# Side-chain replacements in a minibinder against a Sphingobium antitoxin domain protein

The target was an antitoxin Xre/MbcA/ParS-like toxin-binding domain-containing protein from Sphingobium, possibly a single domain of it. The site was mostly helical, with adjoining loops.

Target sequence: MARQSGRFSSGPRLSPEQAARQGRISQIVIARLGATAAIDFLNGYDEKLGGRPLELAINSVEGLRAVEERLEDQANA

Starting minibinder, 83 residues: MSRREARRLRRILRRALREIRREIREEIAREKGIPPEEVEEPPSGNEMLVDAAPDDALEFLFEALSADNPDFKRRVRELLAQQ

Co-folded model of the target and the binder:
Amino acid sequence: MARQSGRFSSGPRLSPEQAARQGRISQIVIARLGATAAIDFLNGYDEKLGGRPLELAINSVEGLRAVEERLEDQANA
Amino acid sequence: MSRREARRLRRILRRALREIRREIREEIAREKGIPPEEVEEPPSGNEMLVDAAPDDALEFLFEALSADNPDFKRRVRELLAQQ
């Protein structure tokens, strides 16, 4: 399936910190939701977060924390 | 996608993620001037997702990871080309 969104980066790798956050949030989400639900959550848009969880976590430490808190809210609901 | 195609894609996704994790670890080691074995392992969550995903979710998982990680997408395409 073709993707419509672009990234401005013409090359490169995520920084070590960004890559670590990607791996970390994936690990947390699979532990909480199981594999199928984790994939759906990470790739979907979350209205309360205002974006895609994977992208938010990669972009900043604050984004990672917001996704973690969102997962806690879902688990407690 | 067939089971044969799914097994191949899963193997390639795992390999791409392992190579990226190793490269990150090696980059950190060079920055700190220590052996890679002494660097804290980067989290393996994406490999766990690939291992646990059903066959029919693998393309969706590839697209999800690729949307935010161009290096992963490029690496998978390179590995697919090697057959």
């Amino acid at each position: 399936m073709a993707r419509q969104s672009g990234r401005f980066s013409s090359g490169p790798r995520l920084s070590p910190e960004q890559a670590a956050r990607q791996g970390r949030i994936s690990q947390i989400v699979i532990a909480r939701l199981g594999a199928t639900a984790a994939i759906d959550f990470l790739n979907g848009y979350d209205e309360k977060l205002g974006g895609r969880p994977l992208e938010l976590a990669i972009n900043s430490v604050e984004g990672l924390r917001a996704v973690e808190e969102r997962l806690e809210d879902q688990a407690n609901a | 996608m067939s089971r044969r195609e799914a097994r191949r894609l899963r193997r390639i996704l795992r390999r791409a993620l392992r190579e990226i994790r190793r490269e990150i670890r090696e980059e950190i080691a060079r920055e700190k001037g220590i052996p890679p074995e002494e660097v804290e392992e980067p989290p393996s969550g994406n490999e766990m997702l690939v291992d646990a995903a059903p066959d029919d979710a693998l393309e969706f998982l590839f697209e999800a990871l690729s949307a935010d990680n161009p290096d992963f997408k490029r690496r998978v395409r390179e590995l697919l080309a090697q057959q």

Initially, binder helix 1 lay against target P16 and A19, while the following loop and helix 2 covered the target stretch from A20 to I30. Helix 3 extended from target I39 to I58, and the next loop and helix 4 met target L14 and R13.

All structures and binding outcomes were computed rather than measured. Each variant carried one replacement in the best binder so far, termed the incumbent, and was compared with it.

## Helices 2 and 3

The first variant carried F to E at position 60, in helix 3, where phenylalanine had rested on target I39, D40 and N43. It was predicted to roughly match the incumbent as a binder and was not adopted. The binder took a different pose, with E60 touching target A35 and hydrogen bonding to its backbone. The tie therefore did not show that glutamate suited the surface the ring had covered.

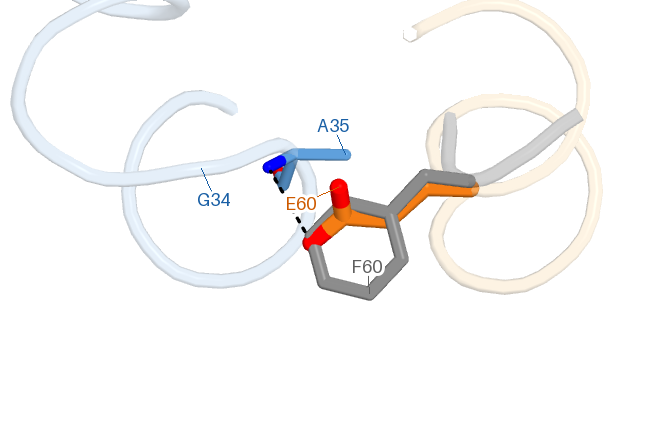
F to E at position 60 near target G34 and A35, with the old binder laid onto the new pose, the old side chain gray, the new one orange and target residues blue. These views use one predicted model apiece and draw its polar contacts as dashes; the description keeps to bonds found in a majority of the models.

N to K at position 46, in helix 2, replaced an asparagine that had hydrogen bonded to target Q22 and S26. With this replacement the complex was predicted to be less stable, and the incumbent stood. No reliable pose emerged, but a long, charged side chain may have been hard to accommodate so close to the target helix.

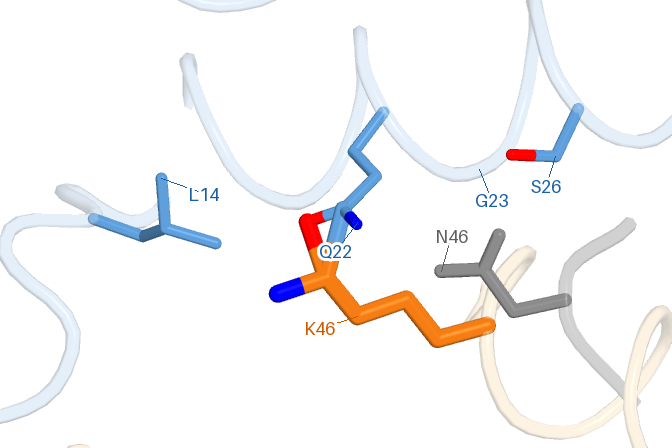
N to K at position 46, with target L14, Q22, G23 and S26.

A to Q at position 57 lengthened a helix 3 residue that had only grazed target I39. Predicted binding moved upward, and the variant became the incumbent. Q57 lay against target T36, while binder N69 lost its hydrogen bond to target Q22. Glutamine probably reached a partly polar surface that was too distant for alanine.

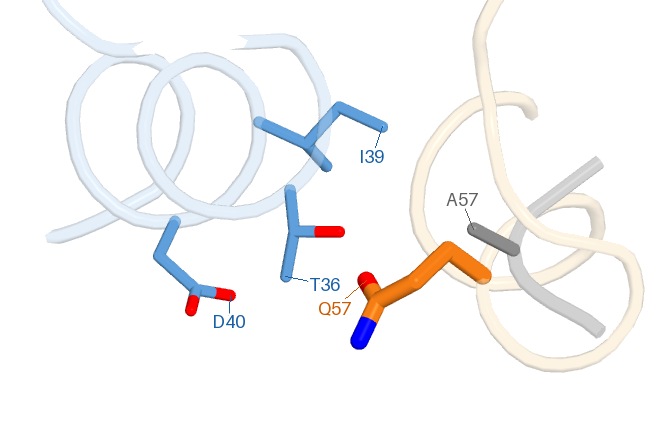
A to Q at position 57, with target T36, I39 and D40.

N to T at position 46 removed the amide that had hydrogen bonded to target Q22 and S26. The variant was predicted to outperform the incumbent by a wide margin and was carried forward. T46 made only light contact with target Q22, G23 and S26, and binder I24 lost contact with target A19. These contacts did not explain the gain, although the compact threonine may have let helix 2 settle more favorably.

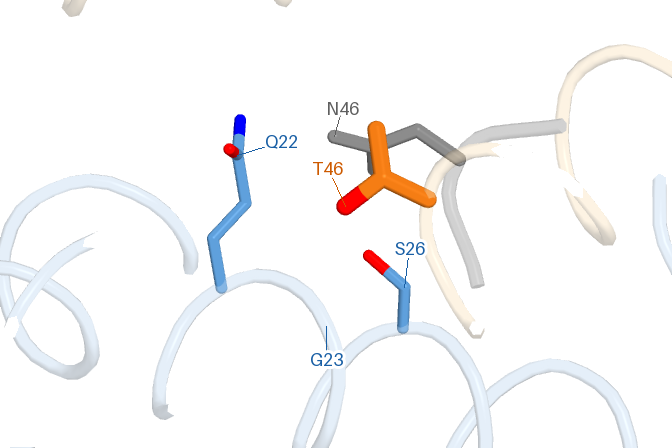
N to T at position 46, with target Q22, G23 and S26.

A to L at position 52 enlarged a helix 2 residue that had scarcely reached target A35. Once the binder acquired leucine, the complex was predicted to be more stable, and the replacement was kept. L52 packed against target A35 and binder M48 gained contact with target I30, though the backbone of binder A64 lost a hydrogen bond to target R52. The added nonpolar contact plausibly outweighed that loss.

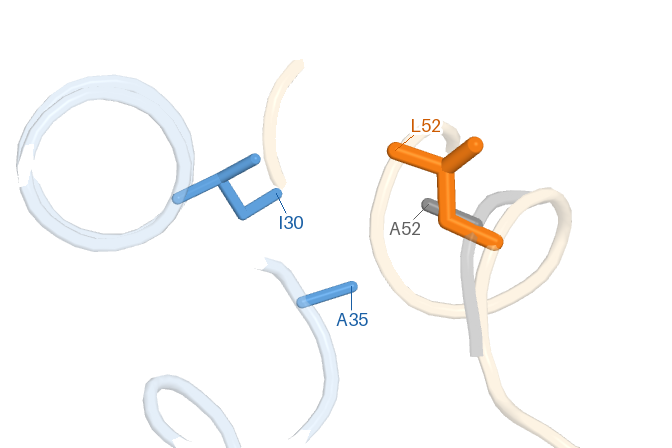
A to L at position 52, with target I30 and A35.

G to P at position 45 altered a helix 2 glycine whose backbone had hydrogen bonded to that of target G23. Predicted binding moved sharply downward, and glycine was retained. The variant could not be placed with confidence. Proline has no backbone amide hydrogen and adds a rigid ring, either of which could have disrupted so close an approach.

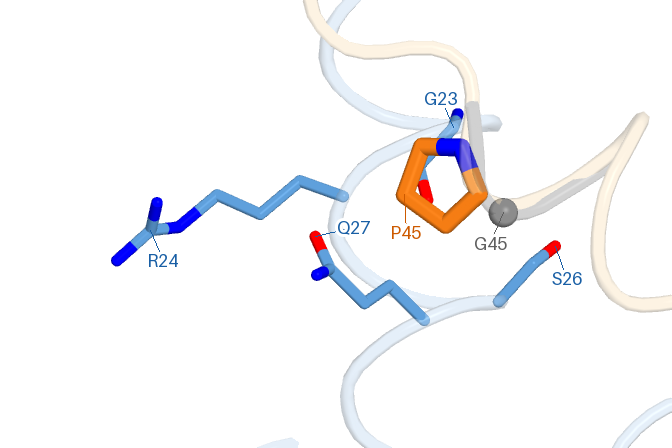
G to P at position 45, with target G23, R24, S26 and Q27.

L to Y at position 61 replaced a helix 3 leucine that had sat against target I39. The incumbent remained much the better predicted binder. Y61 still touched I39, but binder P43 lost its contacts with target A20, G23 and R24. The larger ring may have acted as a wedge, lifting the binder loop off the target.

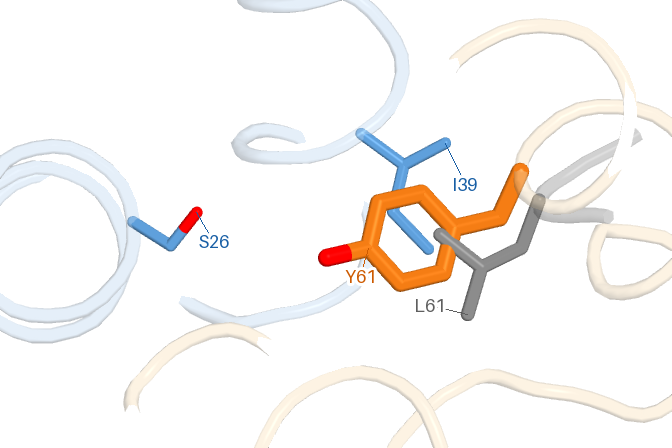
L to Y at position 61, with target S26 and I39.

## Contacts with the target's N-terminal loop and adjoining helix

N to V at position 69 changed the loop between binder helices 3 and 4, where asparagine had touched target L14. The modelled complex was far less stable with valine, and the variant was discarded. It gave no dependable pose to inspect. Asparagine readily adopts turn conformations that β-branched valine resists, so the loop may have been distorted.

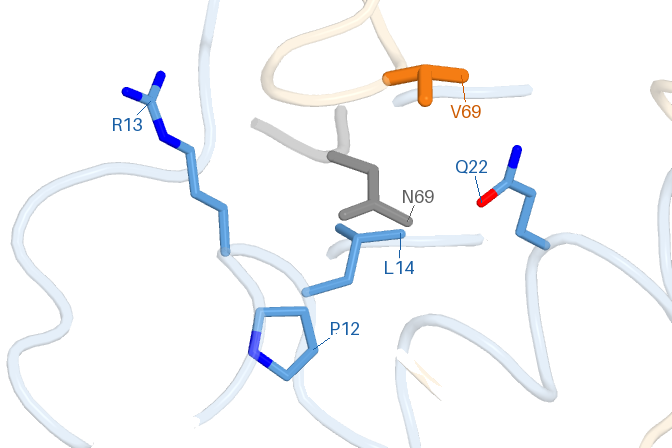
N to V at position 69, with target P12, R13, L14 and Q22.

G to F at position 45 put an aromatic ring where glycine had made its backbone hydrogen bond with target G23. The direction of predicted binding was steeply downward, leaving the incumbent in place. As with proline, no trustworthy pose was found. Because phenylalanine retains its amide hydrogen, lack of room was the simplest inference covering both variants.

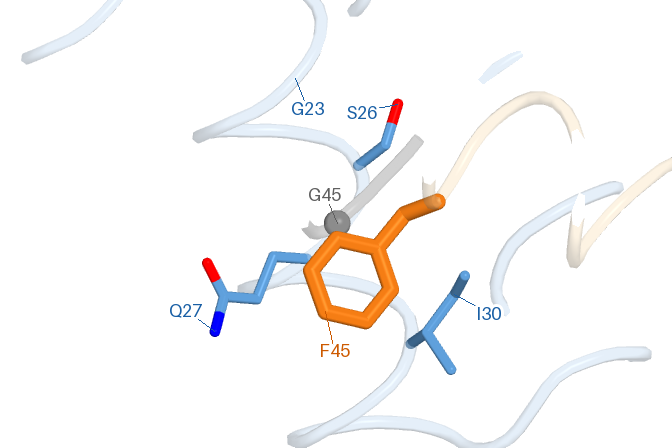
G to F at position 45, with target G23, S26, Q27 and I30.

R to H at position 74 shortened a helix 4 side chain that had leaned on target S10. The variant was predicted to bind about as well as the incumbent, which was retained. H74 merely brushed target F8 and S10, while binder Q57 gained a hydrogen bond to the backbone of target T36. Either the arginine contact mattered little, it appeared, or the new bond offset its loss.

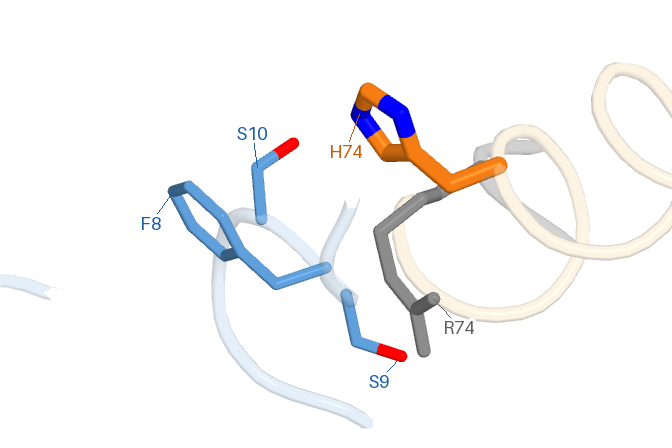
R to H at position 74, with target F8, S9 and S10.

E to S at position 27 removed a helix 1 glutamate that had formed a salt bridge with target R13 and touched target P16. The complex was predicted to be about as stable as before, and the incumbent stood. S27 made no persistent target contact. The salt bridge probably contributed little, as is common for ion pairs exposed to water.

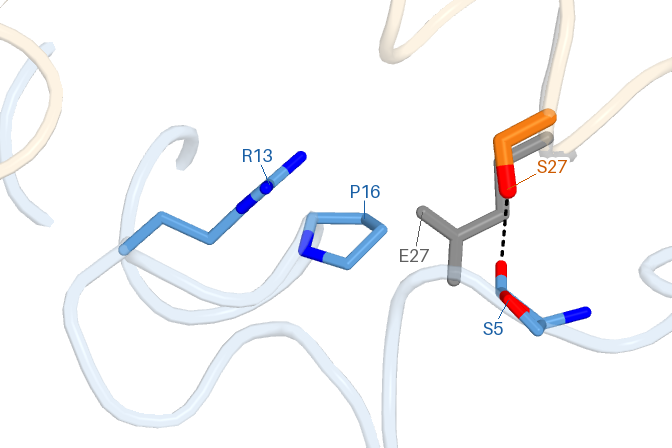
E to S at position 27, with target S5, R13 and P16.

R to P at position 74 replaced the arginine lying against target S10. Predicted binding fell markedly, and arginine stayed. P74 had no lasting target contact, binder D71 lost its backbone hydrogen bond with target P12, and binder E27 left target P16. Binder P42, L49 and P54 gained contacts with target A20, L42 and T36, respectively, without making up the deficit. Since histidine had been tolerated, proline probably acted by deforming helix 4.

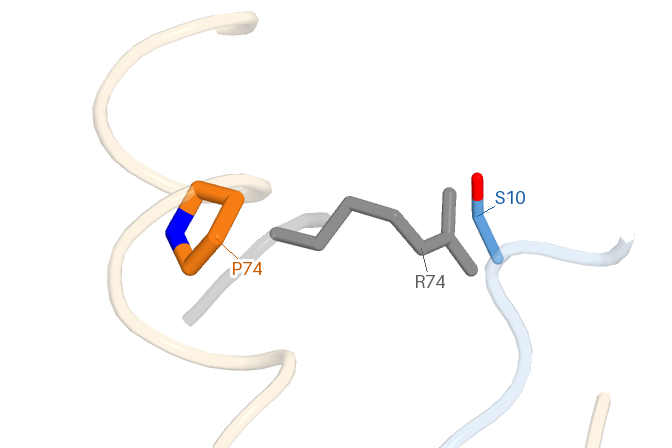
R to P at position 74, with target S10.

## The surface around target L14, P16 and Q22

T to N at position 46 restored the starting residue where threonine by then rested on target Q22. The incumbent was predicted to be the better binder by far and was kept. N46 recovered its hydrogen bonds to target Q22 and S26, but the backbone bonds from binder G45 to target G23 and from binder D71 to target P12 disappeared. Asparagine seemed to make its own bonds at the expense of a better main-chain fit.

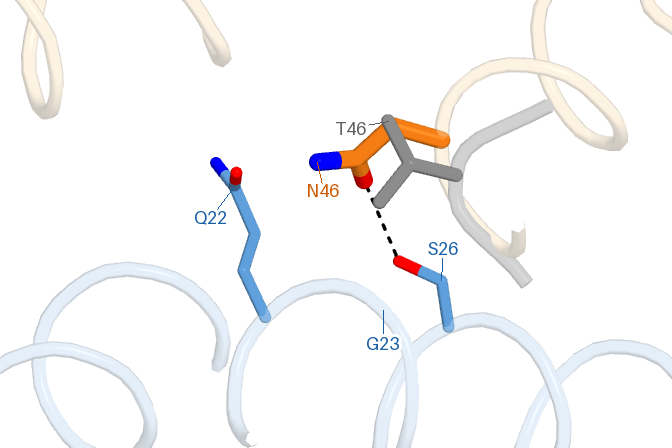
T to N at position 46, with target Q22, G23 and S26.

I to Q at position 24 introduced a polar group into helix 1, where isoleucine had packed against target P16. With glutamine the computed stability of the complex was much lower, and the variant was dropped. Q24 hydrogen bonded to the backbone of target L14, and the backbone of binder A64 regained its bond to target R52. However, binder E27 parted from target P16, and binder P43 from target A20 and G23. The nonpolar contact had probably helped to seat both helix 1 and the following loop.

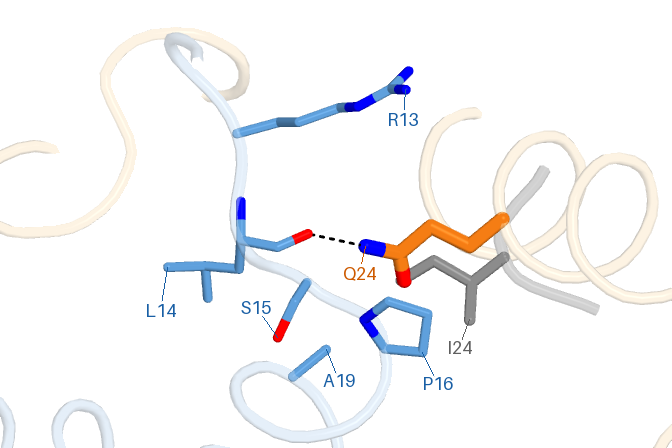
I to Q at position 24, with target R13, L14, S15, P16 and A19.

N to M at position 69 replaced the loop asparagine that had contacted target L14. Predicted binding went down, and the incumbent was unchanged. M69 touched target L14 and Q22, and the backbone of binder A64 bonded to target R52. Binder E27 lost contact with target P16, and binder D68 moved away from target E55, giving up packing but also a close like charge. As with valine, a hydrophobic residue may have reshaped the loop, though flexible methionine cost less.

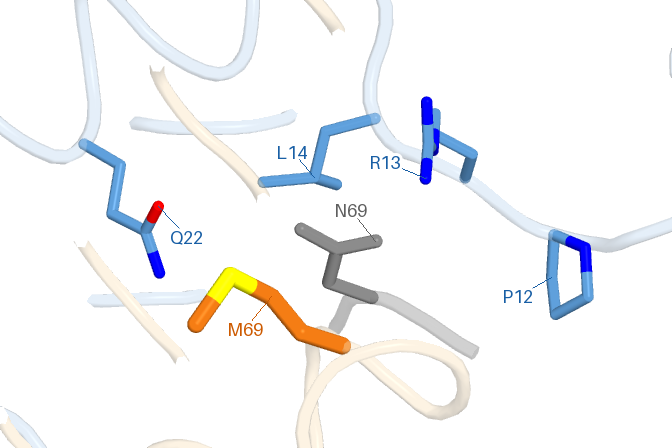
N to M at position 69, with target P12, R13, L14 and Q22.

T to Y at position 46 placed a phenolic ring where threonine had met target Q22. The incumbent was predicted to bind far better than this variant and was retained. No pose could be assigned reliably. Together with the lysine and asparagine results, this suggested a tight space best suited to a compact side chain.

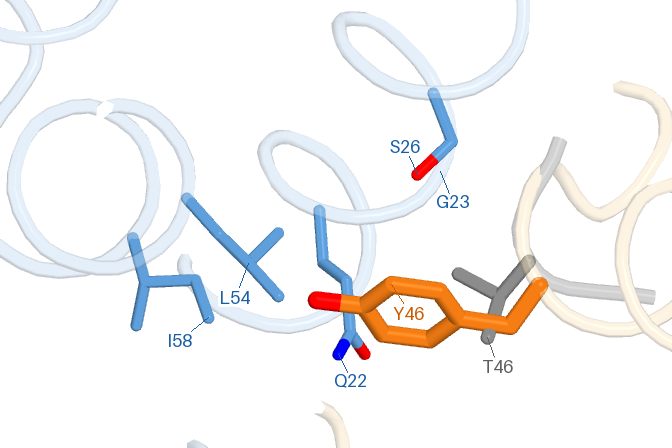
T to Y at position 46, with the variant laid onto the earlier design's pose beside target Q22, G23, S26, L54 and I58.

## The interface as a whole

The best design combined A to Q at position 57, N to T at position 46 and A to L at position 52. It was predicted to bind far better than the starting design, and its interface was modelled with confidence.

Final sequence: MSRREARRLRRILRRALREIRREIREEIAREKGIPPEEVEEPPSGTEMLVDLAPDDQLEFLFEALSADNPDFKRRVRELLAQQ

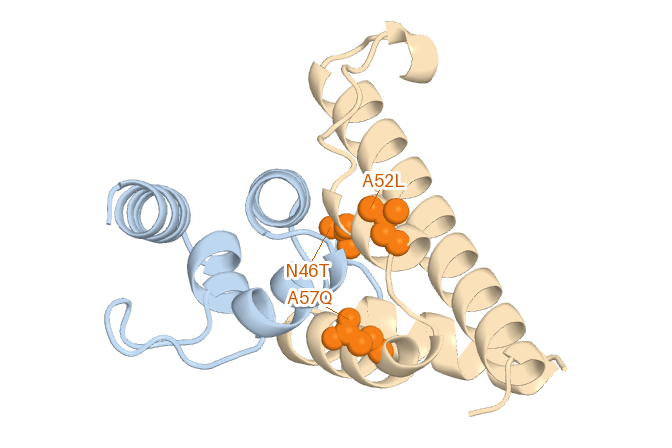
The whole final complex, with the target pale blue, the binder pale orange and the side chains that differ from the start as orange spheres.

The predictions favored a binder that approached target Q22 and G23 closely, with glycine at position 45 and compact threonine at 46. Nonpolar binder residues surrounded this contact: I24 on target P16, P43 on target A20, G23 and R24, M48 and L49 on target I30, L52 on target A35, and L61 on target I39. Of these, positions 43, 48 and 49 were never varied. Polar amides were favored at binder position 57, where glutamine ultimately touched target T36 and I39 and hydrogen bonded to target D40, and at 69, where asparagine lay beside target L14.

Binder positions 27 and 74 tolerated loss of charge, and position 60 accepted glutamate with a changed pose. The predictions disfavored added bulk at 45, 46 and 61, proline at 45 and 74, polar glutamine at 24, and hydrophobic residues at 69. Overall, they favored a close backbone fit and well-sized nonpolar contacts over side-chain hydrogen bonds that disturbed either.